A minibinder against ribosomal protein S15

The target is the 30S ribosomal protein S15 of Candidatus Naiadarchaeales, a component of the small ribosomal subunit.

Target sequence: MVEKTKAKKKTKKAEPKEKKLSTQEVTETILDLARTGTPSVKIGHILKEEHGILNVKELTGKRITQILRENNLAPKLPADLNALIQKAASIRKHVATHKIDLEARYGLMLTESKIRSLAKYYKREKVLPVDWKYVAAERVA

Starting binder, 66 residues: DKSEEKKIAEELLERLGKVDPKLAEKFKELFKEIKANDDDDDDDDEDFEQLIEVLQMVLEKKEAQN

Computed backbone of the complex, before any changes:
């Protein structure tokens, strides 16, 4: 007989209210999260939930994306392209187990078409290398 | 050949238009987008193959209902 861990402590809402992190500590936290591959949107959520920081720009004088760009940690891909790629990967994982879900398969093809169009635009703007190609992430070992 | 796959897709879209015109319009828009990205190398063949497969499945389902 296997029991699941049910020791459910209610979540605490009592967050630290002292001055959180200094500007430099916030910046370093952002850089560390970016080095692990965390998207800038998620970095903002993490700062809010774990450190109570609601407005990084007000505290640091710079947006998260500006901080990342200045430290050469900007995402390899623009945020909108990366979001589309992640959406396509999520749909592809679903389709792999639900091949008869034709609406999901349509959405996958549409999303991938948008990825290719946006990548073409970024190649013209020299944001992406000319030889960059979208590779579908269907296999995760 | 991409030209052969485009012809197959066009035929399937026409057949779908007889059974479900609204859905056919959705797939026509997708087909246009895939064609617009057709100026690259061979990875476009995979996109047309996927479209054809999905169209065949949609047609099988819709025609079986009739």
């Amino acid at each position: 007989m296997v029991e699941k861990t049910k020791a459910k402590k209610k979540t605490k809402k009592a967050e630290p209210k002292e001055k959180k992190l200094s500007t430099q500590e916030v910046t370093e936290t952002i850089l560390d999260l970016a080095r692990t591959g965390t998207p800038s949107v998620k970095i903002g959520h993490i700062l809010k939930e774990e450190h109570g920081i609601l407005n990084v720009k007000e505290l640091t004088g710079k947006r998260i994306t500006q901080i990342l760009r200045e430290n050469n940690l900007a995402p390899k891909l623009p945020a909108d392209l990366n979001a589309l790629i992640q959406k396509a990967a999520s749909i592809r994982k679903h389709v792999a187990t639900h091949k008869i879900d034709l609406e999901a398969r349509y959405g996958l093809m549409l999303t991938e078409s948008k990825i290719r169009s946006l990548a073409k635009y970024y190649k013209r703007e020299k944001v992406l290398p000319v030889d960059w190609k979208y590779v579908a992430a269907e296999r995760v070992a | 050949d991409k030209s052969e796959e485009k012809k197959i897709a066009e035929e399937l879209l026409e057949r779908l238009g007889k059974v479900d015109p609204k859905l056919a319009e959705k797939f026509k828009e997708l087909f246009k987008e895939i064609k617009a990205n057709d100026d690259d190398d061979d990875d476009d063949d995979e996109d047309f193959e996927q479209l054809i497969e999905v169209l065949q499945m949609v047609l099988e389902k819709k025609e079986a209902q009739n």

The site is mostly helical. The target's L102, Y106, M109 and L110 offer a hydrophobic surface, with E103, R105, S113, R116, S117 and K120 providing polar partners around it. The binder meets it with its second and third helices, which are joined by an aspartate-rich loop. All structures and binding changes here come from computation, not from the lab.

The first design combines F27Y and I34P, and with them the predicted affinity falls sharply. The binder's F27 rests against the target's Y106, while I34 only grazes the target's S113. The variant has no reliable pose from which to read new contacts. Proline is the natural suspect, since it removes a backbone hydrogen bond within helix 2, but the pair is not separated here. The starting binder remains the current lead.

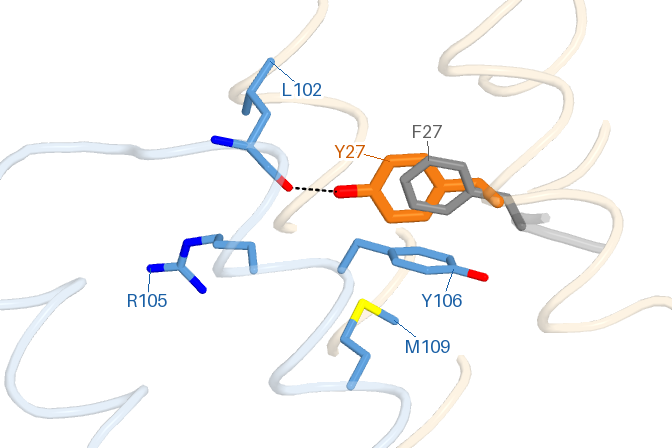
F27Y near the target's L102, R105, Y106 and M109, with the old side chain gray, the new one orange and the target's residues blue. Each close-up shows one of several predicted models, with close polar atoms joined by dashes; the text follows the consensus of the predictions, so the two can differ.

Were the binder to take on E33M, the predicted result would be better binding. In helix 2, the glutamate hardly reaches the target's L110, S113 and K114, whereas methionine settles against them. A flexible nonpolar chain probably suits the leucine and the aliphatic stem of the lysine better than a carboxylate does. The binder's D43 also gains a salt bridge to the target's R116. This becomes the current lead.

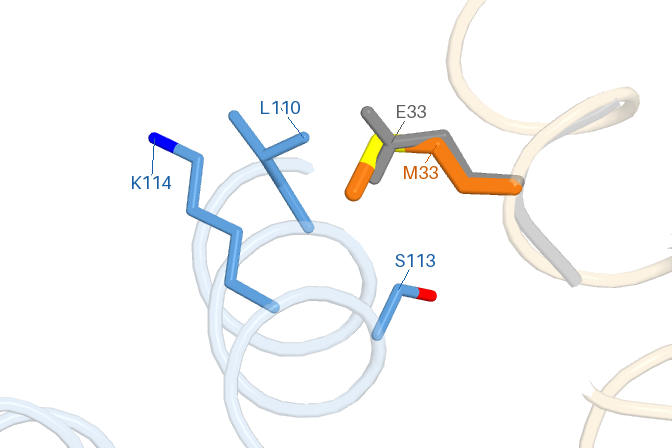
E33M beside the target's L110, S113 and K114.

When D38M is introduced into the current lead, modelled binding holds about steady. Neither side chain keeps hold of the target from this helix 2 position, so the methionine has nothing to bury itself against. The binder's D43 loses its bridge to R116 at no evident cost. The mutation is not kept.

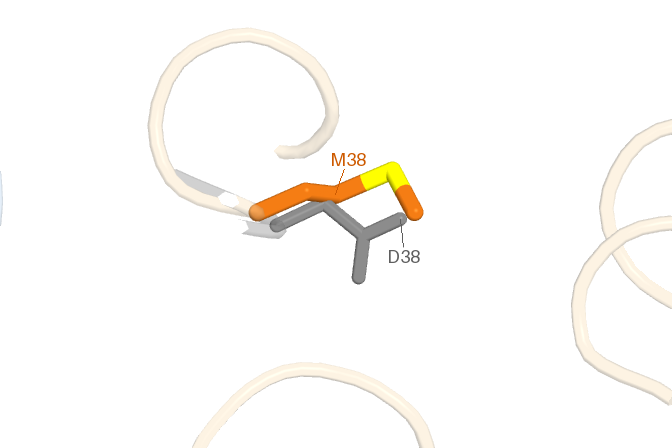
D38M, with no target residue close enough to draw.

Predicted binding strength for the K26R and E29D variant seems level with the current lead. In helix 2, arginine preserves the lysine's packing and backbone hydrogen bond with the target's Y106, and adds a salt bridge to E103. Position 29 has no lasting contact either way. Elsewhere the binder's D43 lets go of R116 and its V58 of L102, so gains and losses may cancel. Neither mutation is kept.

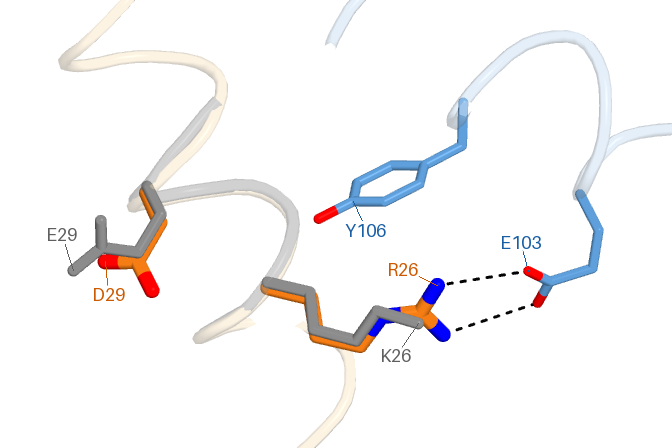
K26R and E29D, with the target's E103 and Y106.

With K26R alone, affinity is expected to stay put. The arginine again holds the target's Y106 and reaches E103, and the D43 bridge again disappears. Either long, basic side chain seems to serve here, and the current lead is unchanged.

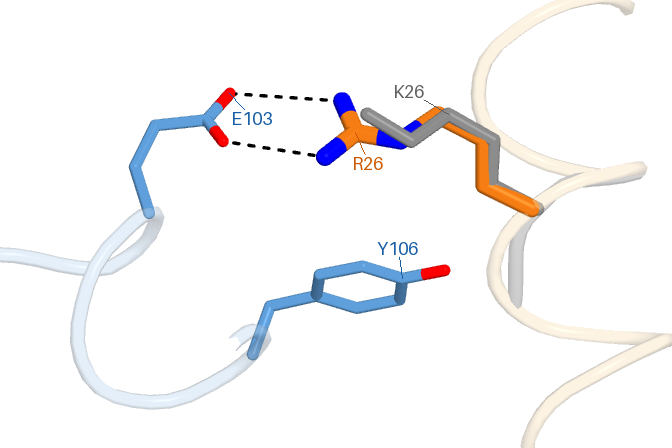
K26R beside the target's E103 and Y106.

With N37E and D39W, the predicted affinity drops steeply. The binder's N37, late in helix 2, hydrogen bonds to the target's S113 backbone and to S117 while lying against R116. Glutamate touches S113 and R116 but makes neither bond, plausibly because it is longer and has no side-chain donor. Tryptophan gives up D39's salt bridge to the target's K120 and finds no replacement, and the binder's A36 loses its backbone bond to that lysine. Either mutation could be responsible, and both are discarded.

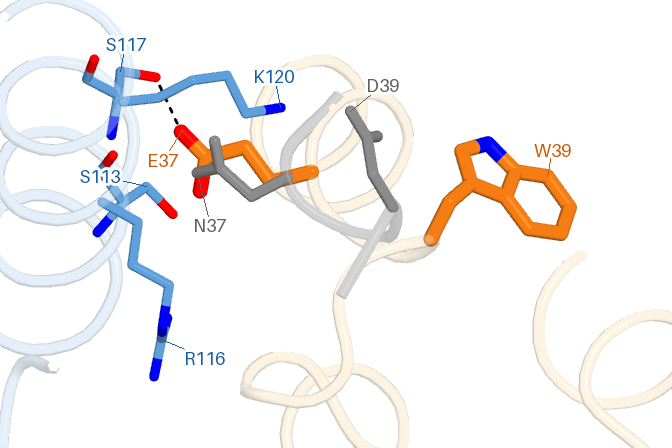
N37E and D39W, with the target's S113, R116, S117 and K120.

Were the binder to take on K26W and Q50M, the model predicts a large loss of binding. K26 lies against the target's Y106, while Q50, in helix 3, just brushes M109. No trustworthy pose emerges for the variant. A bulky, uncharged indole may fit poorly where lysine and arginine both work, though the methionine cannot be cleared. The current lead stands.

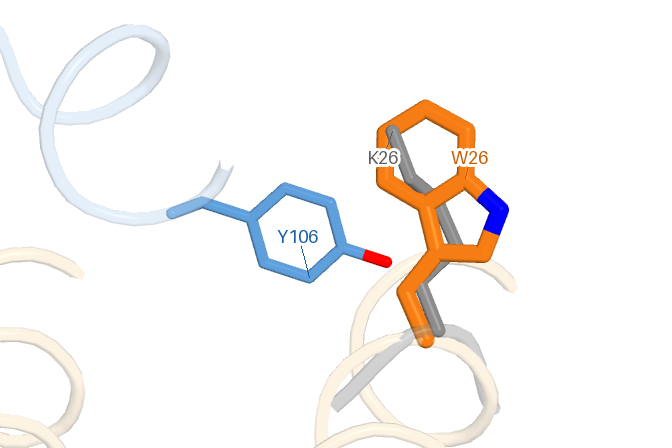
K26W near the target's Y106, with the variant laid onto the earlier design's pose.

When D43Y goes into the binder's loop, predicted binding is essentially unchanged. The aspartate's salt bridge to the target's R116 goes, and tyrosine makes no stable contact. That bridge looks dispensable, perhaps because an exposed ion pair on a mobile loop contributes little. The tyrosine is not kept.

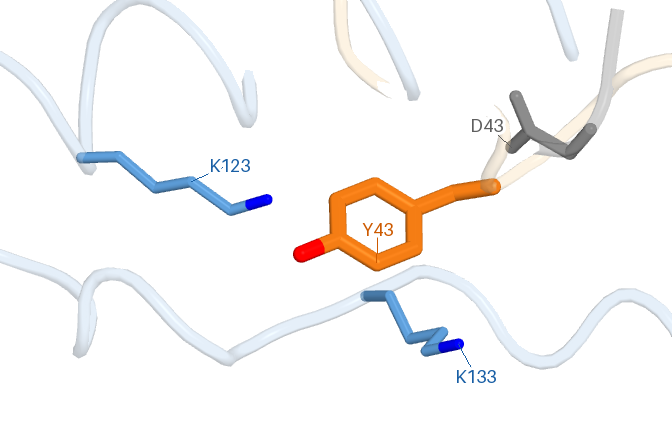
D43Y with the target's K123 and K133, the old binder laid onto the new pose.

Modelled binding for the neighbouring D42E also seems level with the current lead. The binder's D42 pairs with the target's K133, but the longer glutamate does not, despite having the same charge, and the D43 bridge lapses too. These particular loop pairings appear to matter little, and the aspartate stays.

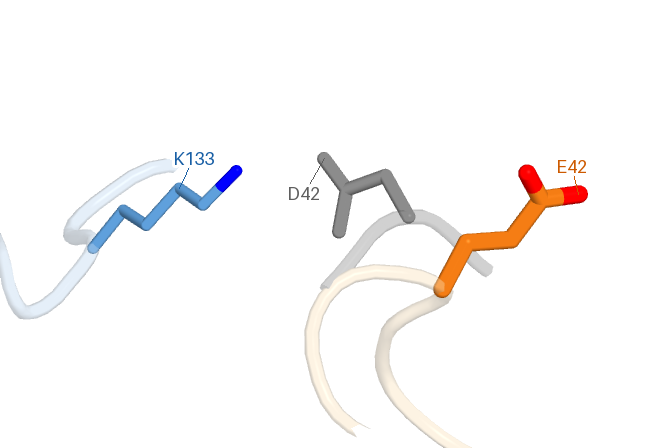
D42E and the target's K133.

With F27Y and D43Q together, predicted affinity increases. Tyrosine lies against the target's Y106 as phenylalanine did, glutamine gives up the bridge to R116, and the binder's V58 eases away from L102. These contacts do not explain the gain, and neither mutation can claim it alone. Tyrosine is evidently acceptable at 27, which strengthens the case against the proline in the first design. Both mutations enter the current lead.

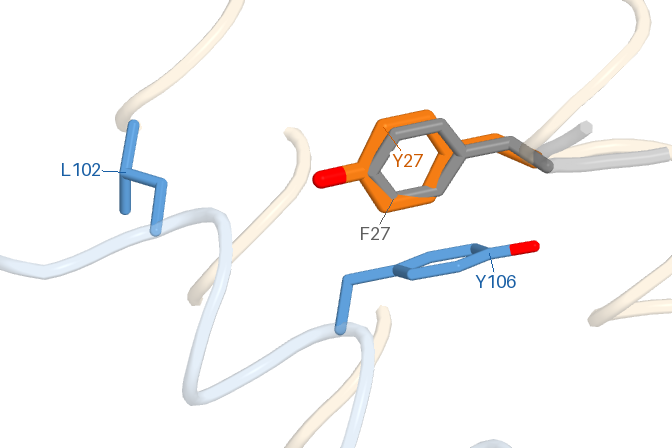
F27Y beside the target's L102 and Y106.

With Y27E and E46Y, the computed affinity falls a long way. The binder's Y27 sits against the target's Y106, whereas E46, in helix 3, only skims the target's R139. The variant cannot be placed with confidence. Trading an aromatic ring for a charge against a hydrophobic surface is the likelier cause, although E46Y may contribute. Both are dropped.

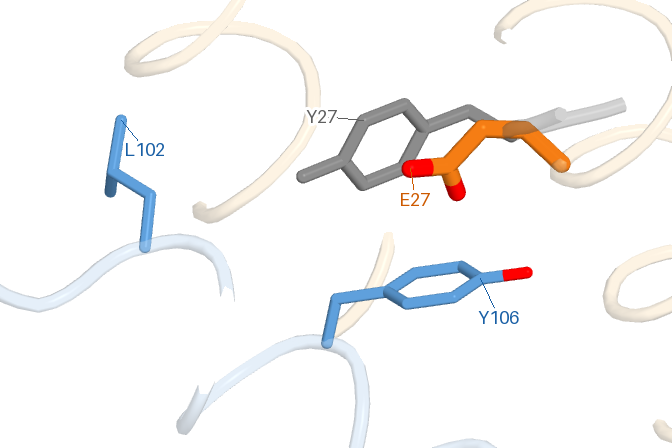
Y27E near the target's L102 and Y106.

Were the binder to take on Y27T and V54S, the expected result would be much weaker binding. Threonine loses the target's Y106 and only grazes L102. In helix 3, serine abandons the valine's packing against R105 and M109 and hydrogen bonds to the target's K99 backbone instead. The whole binder shifts: its L23 meets L102, and M33 leaves S113 and gains Y106 and M109, while L30 loses L110 and N37 loses its bond to the S113 backbone. Shrinking two packing residues into small polar ones probably unseats the helices. The current lead is retained.

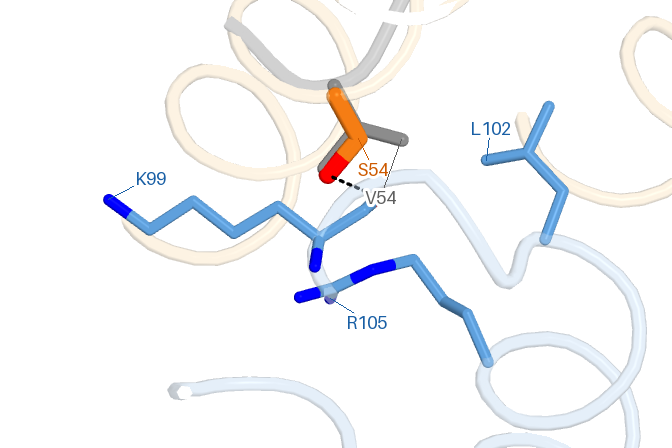
V54S with the target's K99, L102 and R105, the old binder laid onto the new pose.

When N37D and Q50D are introduced, predicted binding declines. Aspartate at 37 stays against the target's R116 and hydrogen bonds to S113, but the asparagine's bonds to the S113 backbone and S117 are gone, as might follow from losing the amide donor. D50 moves closer against the target's M109, an unpromising neighbour for a charge. The blame cannot be divided, and neither is kept.

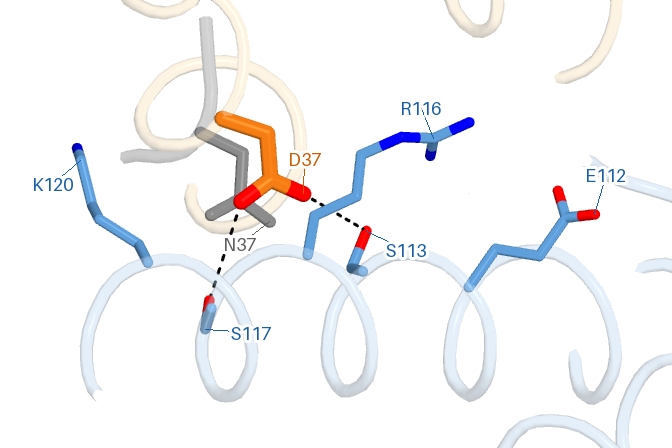
N37D among the target's E112, S113, R116, S117 and K120.

Computed binding strength for the N37S and V58T variant seems lower than for the current lead. Serine, apparently too short, makes neither of the asparagine's hydrogen bonds and scarcely reaches the target's R116. Position 58, in helix 3, has only a glancing contact with L102 before and after. That points towards N37S, without isolating it, and both are set aside.

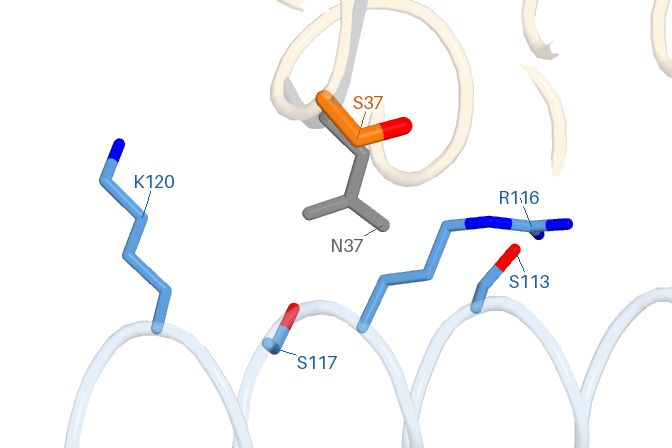
N37S with the target's S113, R116, S117 and K120.

In the event of K26R and I34M, the model expects affinity to increase. In the current lead K26 already pairs with the target's E103 and lies against Y106, and arginine does the same. Methionine, like isoleucine, merely brushes S113. The new contacts are in the binder's loop, where D42 makes a backbone hydrogen bond to the target's R116 and D44 forms a salt bridge with it. K26R alone was neutral earlier, which hints at I34M or the combination, but the background has since changed. Both are carried forward.

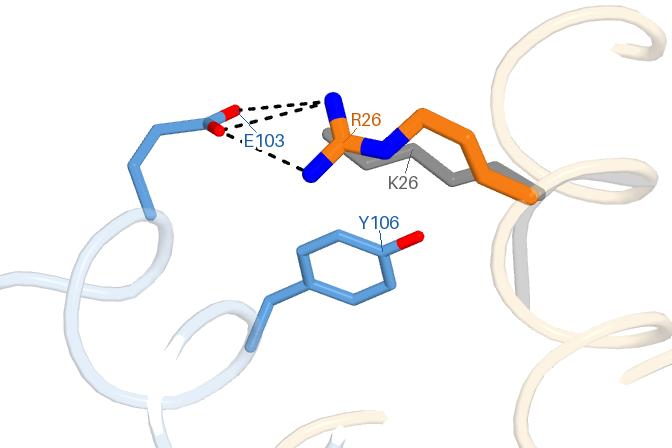
K26R beside the target's E103 and Y106.

With I8E and E11R, the predicted affinity stays about where it was. Both positions lie in the binder's helix 1 and make no lasting contact with the target before or after, so the new charges have no partner there. Neither is adopted.

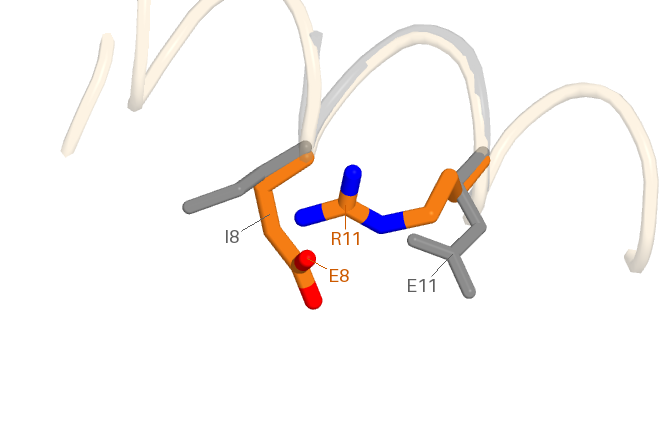
I8E and E11R, with no target residue near enough to draw.

The best design therefore carries K26R, F27Y, E33M, I34M and D43Q. It is predicted to bind far better than the starting binder, with a confidently modelled interface.

Final sequence: DKSEEKKIAEELLERLGKVDPKLAERYKELFKMMKANDDDDDQDDEDFEQLIEVLQMVLEKKEAQN

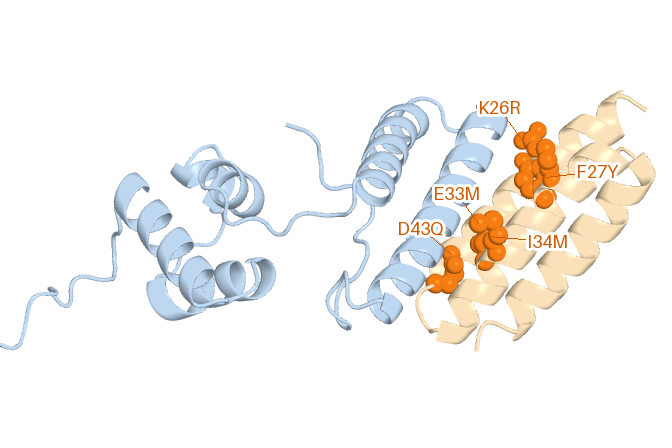
The final complex, with the target pale blue, the binder pale orange and the side chains that differ from the start as orange spheres.

For this target, the predictions favor nonpolar coverage of the helical face. From binder helix 2, that means an aromatic ring at 27 against Y106, leucine at 30 against Y106, M109 and L110, and methionine at 33 against L110, S113 and K114, the only gain traced to a single mutation. From helix 3, L51, V54 and M57 cover M109, R105, I100 and L102.

Around that core they favor a long basic residue at 26 for the target's E103 and Y106, and asparagine at 37 for S113 and S117. Acidic binder residues meet the basic rim, with E53 at R105, D44 and D47 at R116, and D40 at K120, although the loop bridges from 42 and 43 seem expendable.

The changes to avoid, all inferred from paired mutations, are proline within helix 2, tryptophan at 26, small polar or charged residues at 27, serine at 54, and replacements of N37 that give up its hydrogen bonds.